Side-chain swaps in a minibinder against a Brevibacterium phosphopantetheinyl transferase

A tryptophan sits on a helix of the target, with acidic side chains and a leucine-rich loop nearby. This site belongs to a 4'-phosphopantetheinyl transferase superfamily protein from Brevibacterium, and the binder is a helical minibinder of 92 residues. All structures and binding effects here are computed rather than measured, and may be mistaken.

Target sequence: MNLPPGVTRLTVPCPRRPDVPMWIADLSASITEVPSSQDLSAGSADAALRTRISRQVLAGWLQAPVESVRLDADERGAPLLFVDGAPGPFVSFASSGGLLAIVASDVRLGVDIEARAIRQTATEVAALLHPAEQAAIAQAGPAEQAAVFTQLWVRKEALVKAYGTGLLRDLAADDVTTASGAGASMCLCDVAVPASVLPHEAEGPFHAALCLRG

Starting binder: SRAERLLRQLDENEEASRENAREQGIEEGSESFRRRMNLIEALRKIAEAGDKPVEFYSLEADDPVEVTLDDVFEKASDKPLFLAILLRMGER

Computed backbone of the complex, before any changes:
């Protein structure tokens, strides 16, 4: 099955686990489409587009008709995938800068991407992080602090999504300065994304991370 | 309902947060504690509004944003920590 236009597939290796399929969709290459009435987040055109592309990608990967693939959310906001009414694999989604990341696995997982370094809120948010994370940011040179913060941030977003705890997890609870700092029950990895999927106007490194539970 | 379950979780989380602060000697005026309480209160307002939107201001936007409970759950699937920051800072 062919991927929708603007979608690239990656395979992300993870220690002690099977490789994780990841897709990066460039939403600026969107096509004219009527939103499906089965889309969970059809409250805005961007949300409807993300849901439609995700269903197409996942249906192709699962070798199932698109109409049999349904995306829902649990009571904490974590995505749920159903195929012909039965629970499907675990999935995670993240969007940034017109890109949409999709991952899937037999275990719960989380992904996050940031197409541009976070700068405007970084100082205020950094004060809420784990002390080791704060120290890592402070030890970086001034020109590198935004990038260091942003990579820690995508790791933490991915980790929280793999836990499935939702909005209420304390920002200071986890130390993600290294992948092993996420604890033995988690496999946290930085993800290298090929330059071919990045916007030409990127201001610094693209940030991505993946976390598998278990 | 989702709203009722969330409200119960928020009550439990608020109580646990206050108990932890007392045990650890954390001042309730501290920035981190205050922002956690702001997040809980923001989510409570959203859940209590039913299907109606609640207005928030964020550091990332000049104009207020309207947030519904559906928005909370949709955004939580993408960037739960970023959403939490926006909600903590959205009250004026």
């Amino acid at each position: 099955m062919n991927l929708p236009p603007g979608v690239t597939r990656l395979t992300v290796p993870c220690p002690r686990r099977p490789d994780v399929p990841m897709w990066i969709a460039d939403l600026s290459a969107s096509i004219t489409e009527v939103p499906s009435s089965q889309d969970l987040s059809a409250g805005s055109a961007d949300a409807a587009l993300r849901t439609r592309i995700s269903r197409q990608v996942l249906a192709g990967w699962l070798q199932a008709p698109v109409e049999s693939v349904r995306l829902d959310a649990d009571e904490r906001g974590a995505p749920l995938l159903f195929v012909d009414g039965a629970p499907g694999p675990f999935v995670s989604f993240a969007s940034s800068g017109g890109l949409l990341a999709i991952v899937a696995s037999d275990v719960r997982l989380g992904v996050d991407i940031e197409a541009r370094a976070i700068r405007q809120t970084a100082t205020e948010v950094a004060a809420l992080l784990h002390p080791a994370e704060q120290a890592a940011i402070a030890q970086a040179g001034p020109a590198e602090q935004a990038a260091v913060f942003t990579q820690l941030w995508v790791r933490k977003e991915a980790l929280v999504k793999a836990y499935g705890t939702g909005l209420l997890r304390d920002l200071a609870a986890d130390d993600v300065t290294t992948a092993s700092g996420a604890g033995a029950s988690m496999c946290l990895c930085d993800v290298a994304v090929p330059a071919s999927v990045l916007p030409h106007e990127a201001e610094g490194p693209f940030h991505a991370a993946l976390c598998l539970r278990g | 309902s989702r709203a009722e379950r969330l409200l119960r979780q928020l009550d439990e989380n608020e109580e646990a947060s206050r108990e932890n602060a007392r045990e650890q000697g954390i001042e309730e005026g501290s920035e981190s504690f205050r922002r956690r309480m702001n997040l809980i209160e923001a989510l409570r307002k959203i859940a209590e509004a039913g299907d109606k939107p609640v207005e928030f201001y964020s550091l990332e936007a000049d104009d207020p944003v309207e947030v519904t409970l559906d928005d909370v759950f949709e955004k939580a699937s993408d960037k739960p920590l970023f959403l939490a920051i926006l909600l903590r800072m959205g009250e004026r």

Each variant is compared with the parent sequence, the best design so far. Swaps are always in the binder, and target residues are identified as such.

Predicted binding after E60I/S77R is weaker. In helix 3, the arginine rests against target A73 and G77, where serine only grazed the surface, while loop residue 60 loses its faint touch on target Q120. These small changes do not explain the decline.

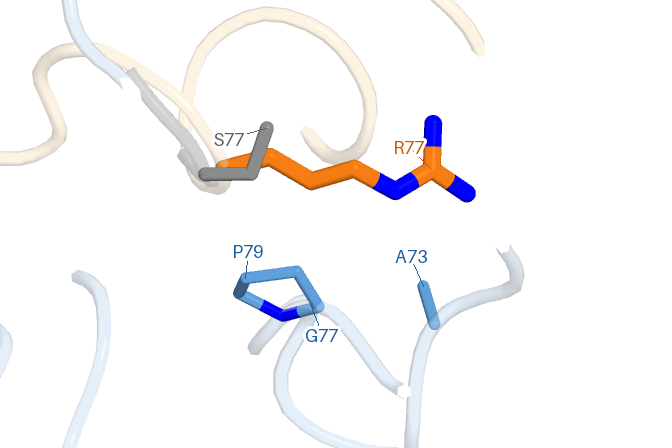
S77R near target A73, G77 and P79, with the old side chain gray, the new one orange and target residues blue. Each close-up shows one of several predicted models, with close polar atoms joined by dashes; the description keeps to bonds found in a majority of the models.

What R36K/K79R does, basically, is reduce predicted binding. In the loop before helix 4, K79 forms salt bridges with target D112 and E114 and hydrogen bonds to the target backbone. Arginine turns instead to target W153 and E157, and the binder shifts. In helix 2, K36 trades a backbone hydrogen bond to target L168 for a salt bridge with target D170. Keeping a charge need not keep its partners.

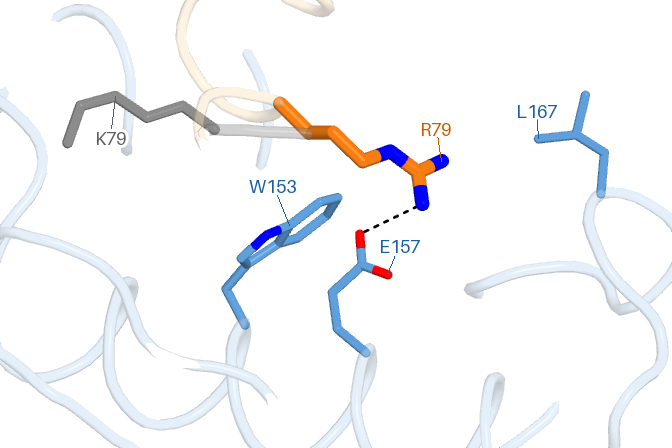
K79R with target W153, E157 and L167, the old binder overlaid on the new pose.

For this binder, K79N/P80M is roughly binding-neutral in the prediction. Asparagine gives up the lysine's salt bridges, but methionine spreads over a largely nonpolar patch including target V125, F149 and W153 as the binder repositions. New packing may offset the lost charge pairing.

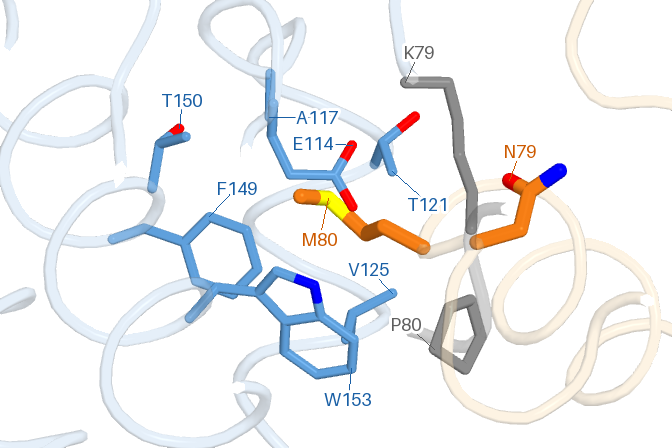
K79N/P80M with target E114, V125, F149 and W153, the old binder overlaid on the new pose.

Modelled binding after S77Y/L83W is about the same. Tyrosine lies against target P79 and F93, whereas the tryptophan in helix 4 hardly reaches target L167, which leucine contacted. The pose moves, and gain and loss may cancel.

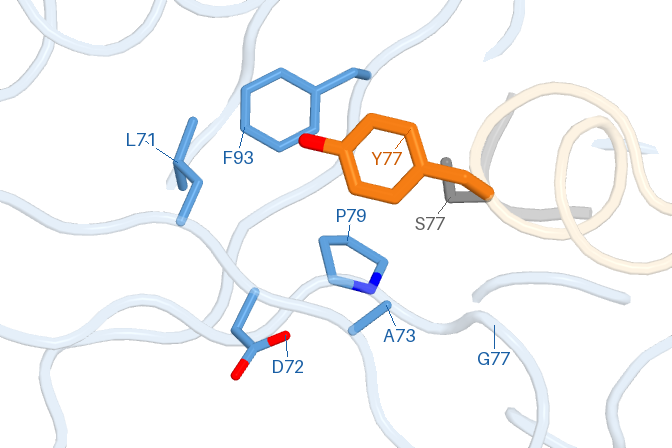
S77Y beside target G77, P79 and F93.

What R5M/A84P does is leave predicted binding about as it was. In helix 1, methionine leans on target E75 as arginine did. Proline, near the start of helix 4 where its ring is more easily accommodated, adds a contact with target L171, but M89 leaves target E124.

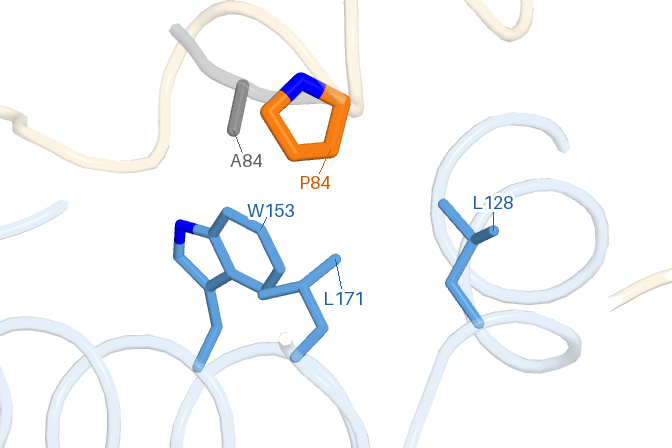
A84P with target L128, W153 and L171, the old binder overlaid on the new pose.

D78S/M89F is computed to be about binding-neutral. At the end of helix 3, D78 hydrogen-bonds to target S95 and, through its backbone, to target K161. Serine loses these bonds, and F89 in helix 4 finds no lasting partner. The shifted binder gains a hydrogen bond from S17 to target D170, which may help compensate.

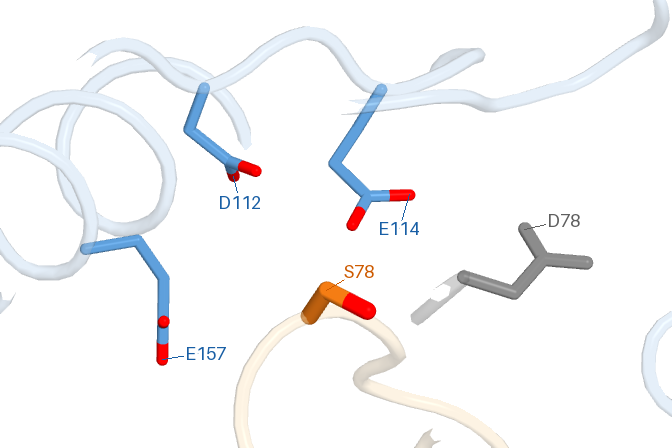
D78S with target D112, E114 and E157, the old binder overlaid on the new pose.

Expected binding after E60K/D78L is essentially unchanged. Lysine hydrogen-bonds to target Q120, and leucine settles on target L167 in an altered pose. The aspartate's hydrogen bonds disappear, but so does its likely repulsion from target D112.

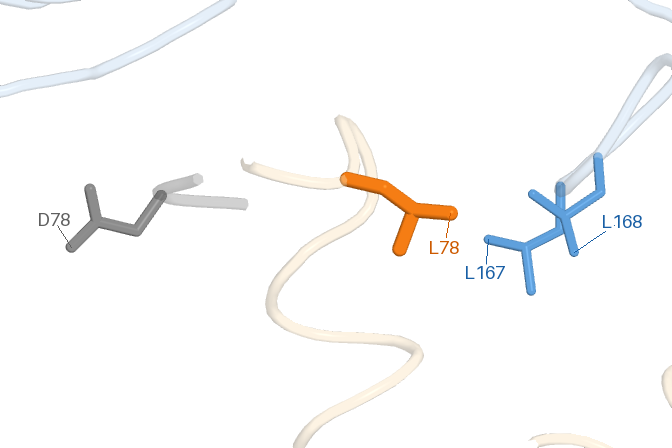
D78L with target L167 and L168, the old binder overlaid on the new pose.

What N20I/L87F does is boost predicted binding. N20 in helix 1 had no stable partner, whereas isoleucine packs against target D170, A172 and A173, the alanines offering a small nonpolar surface. Nearby, S17 and Q24 gain hydrogen bonds to the same target loop. Position 87 in helix 4 makes no lasting contact either way, so I20 looks the likelier cause, though neither swap is tested alone. Both enter the parent sequence.

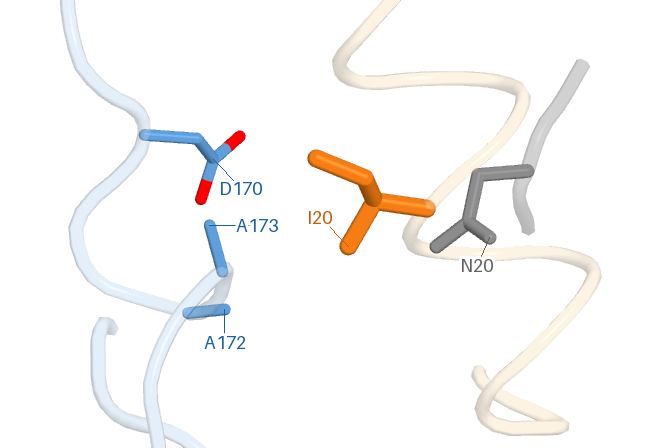
N20I with target D170, A172 and A173, the old binder overlaid on the new pose.

For this binder, E60I/L81T is predicted to hinder binding. Loop residue L81 nestles among target W153, K156, E157, V160 and L171. The shorter threonine adds a hydrogen bond to target E157 but no longer reaches target K156, and probably fills the pocket less well. Isoleucine also removes the hydrogen bond that E60 now makes to target T121.

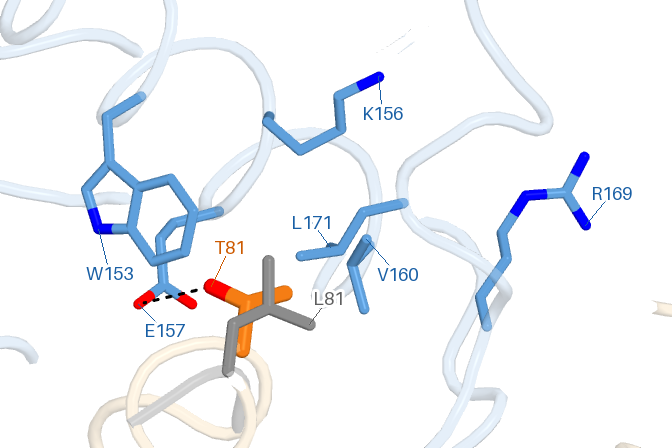
L81T among target W153, K156, E157, V160 and L171.

Predicted binding after L10W/D78L is far weaker. The variant cannot be placed reliably on the target, so its contacts offer no explanation. D78L was tolerated earlier in different company, which suggests a problem with the bulky tryptophan in helix 1, the combination, or the changed parent sequence.

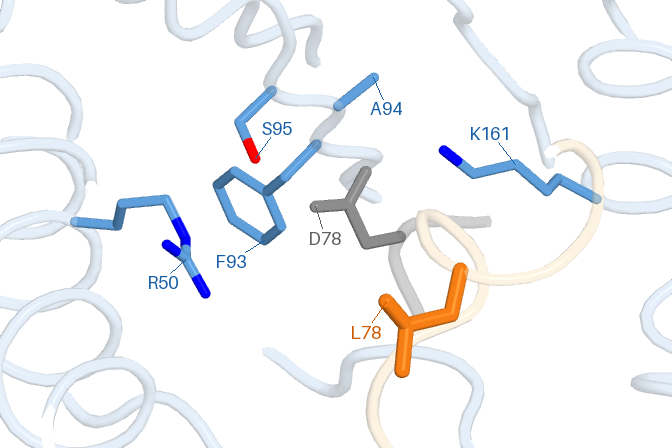
D78L with target R50, A94, S95 and K161, the variant overlaid on the earlier design's pose.

D78W/L81N basically leaves modelled binding as it was. Tryptophan loses the hydrogen bonds to target S95 but lies against target R50 and F93 and keeps the backbone bond to target K161. Asparagine touches less of the leucine's pocket while adding a hydrogen bond to target E157. Either swap could be masking the other's effect.

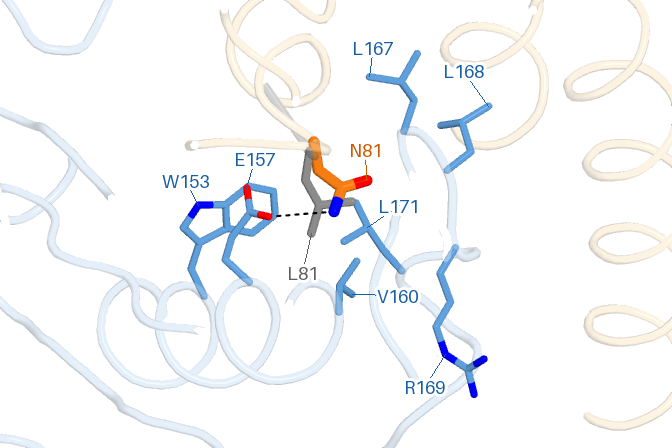
L81N among target W153, E157, V160 and L171.

For this binder, S77T/L81V greatly hinders predicted binding. Threonine gains a hydrogen bond to the backbone of target G77, but valine retains only target W153 from the pocket and loses the backbone bond to target E157. A short side chain branched close to the backbone may sit poorly at position 81.

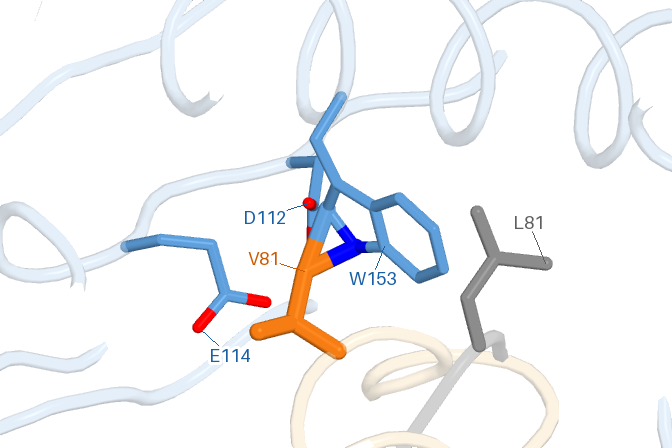
L81V with target D112, E114 and W153, the old binder overlaid on the new pose.

Computed binding after E31H/K79M is much weaker. Position 31 in helix 2 only brushes target A127 before and after. Methionine resembles lysine in shape but lacks its charge, so the salt bridges to target D112 and E114 vanish, and the binder moves. Unlike in K79N/P80M, no new packing appears that might cover the loss.

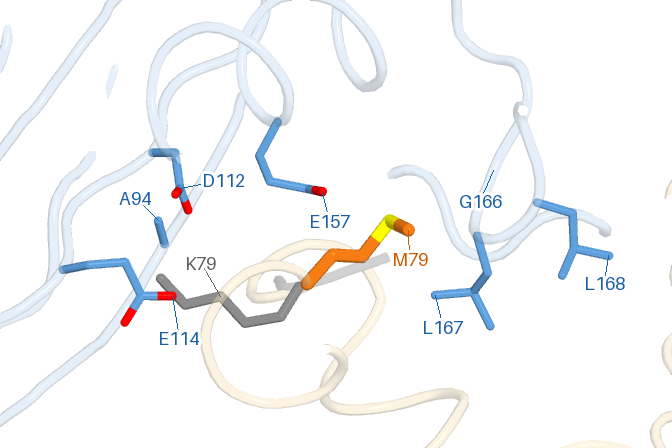
K79M near target D112, E114 and E157.

What L6F/A76K does is reduce expected binding. Phenylalanine in helix 1 makes firmer contact with target L168, but lysine in helix 3 gives up the alanine's contact with target L167, and the pose changes. A long, charged side chain probably suits that nonpolar spot poorly.

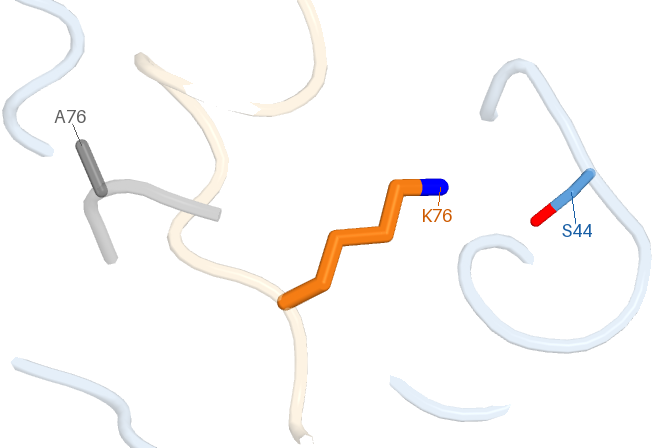
A76K with target S44, the old binder overlaid on the new pose.

For this binder, N13L/L83G is predicted to help binding. In helix 1, leucine exchanges a hydrogen bond to the backbone of target L168 for broader packing along target L168, R169 and D170. Position 83 has no stable contact before or after, while R5 and R88 gain salt bridges with target E75 and E124, respectively. Better coverage of the target loop is a plausible cause, though glycine may also let helix 4 settle differently. Both swaps join the parent sequence.

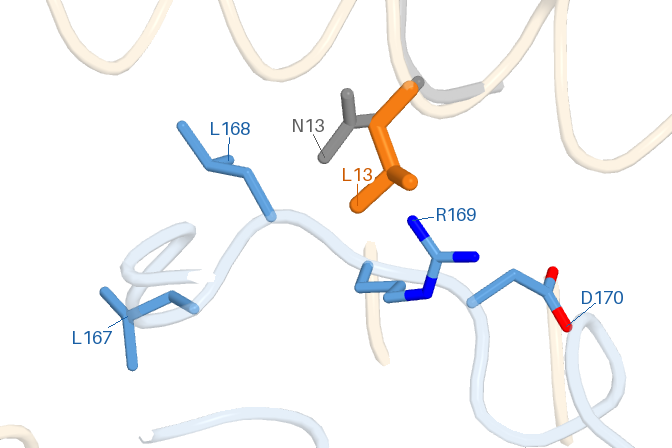
N13L beside target L167, L168, R169 and D170.

Predicted binding after E60I/L81T, repeated on this parent sequence, is far weaker. The hydrogen bond to target T121 goes again, and threonine now misses both target W153 and K156. The binder shifts and R5 loses its salt bridge, losses that new packing by F87 apparently cannot repay.

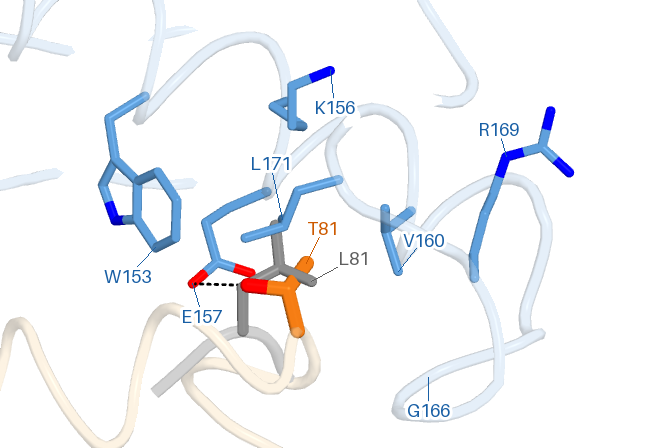
L81T among target W153, K156, E157, V160 and L171.

What R5Y/I20F does is sharply reduce modelled binding. Tyrosine replaces the salt bridge to target E75 with packing and a hydrogen bond to target R76. Phenylalanine keeps target A172 and A173 but loses target D170, and Q24 lets go of target P131 and A172. The ring may be too bulky here, although the lost charge could matter as much.

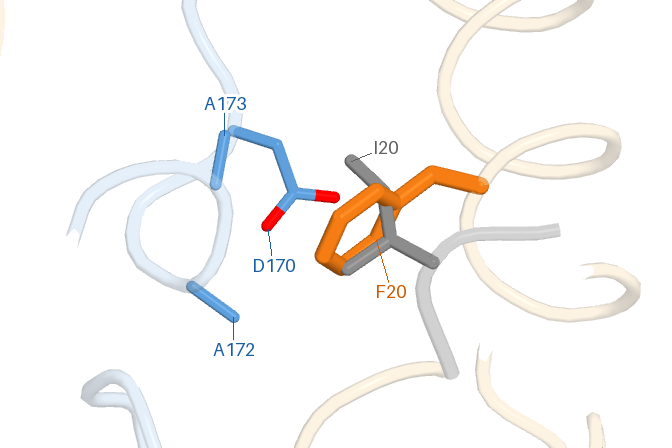
I20F beside target D170, A172 and A173.

For this binder, F73L/D78E is predicted to be about binding-neutral. Position 73 in helix 3 only skims the target with either side chain. Glutamate preserves the aspartate's hydrogen bonds and reaches target R50 for a salt bridge, but K79 loses its bond to the backbone of target S95, perhaps evening the balance.

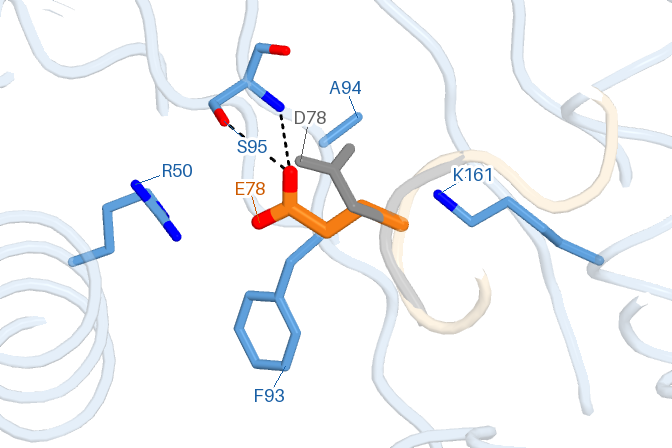
D78E among target R50, A94, S95 and K161.

The best design carries N13L/N20I/L83G/L87F. It is predicted to bind far better than the start, with a confidently modelled interface.

Final binder: SRAERLLRQLDELEEASREIAREQGIEEGSESFRRRMNLIEALRKIAEAGDKPVEFYSLEADDPVEVTLDDVFEKASDKPLFGAILFRMGER

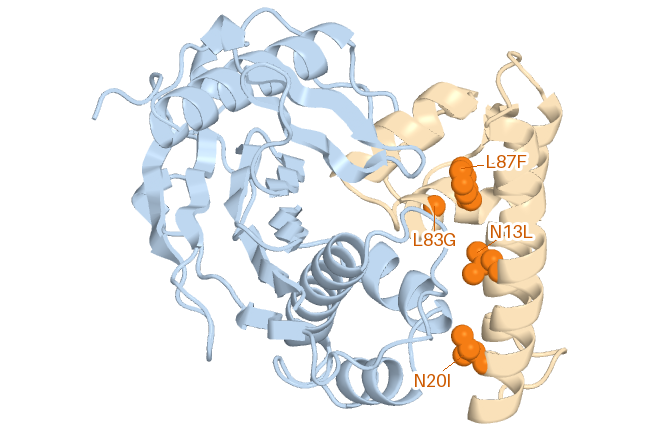
The whole final complex, with the target pale blue, the binder pale orange and side chains that differ from the start as orange spheres.

The predictions favor a binder that holds two neighboring parts of this target. In the first, a lysine at binder position 79 pairs with target D112 and E114, and a leucine at 81 fills the pocket beside target W153 while its backbone bonds to target E157. In the second, medium-sized aliphatic side chains, L13 and I20, cover the target loop from L168 to A173, supported by hydrogen bonds from binder S17 and Q24. Around these, the favored design keeps a small A76 against target L167, R5 paired with target E75 and E60 bonded to target T121. Position 78 accepts varied side chains, depending on context.

The predictions argue against threonine or valine at 81, replacing lysine 79 without compensating contacts, a long charged residue at 76, and aromatic rings at 5 and 20 together. L10W with D78L is also best avoided. Because every swap comes paired with another, these preferences for single positions remain inferences.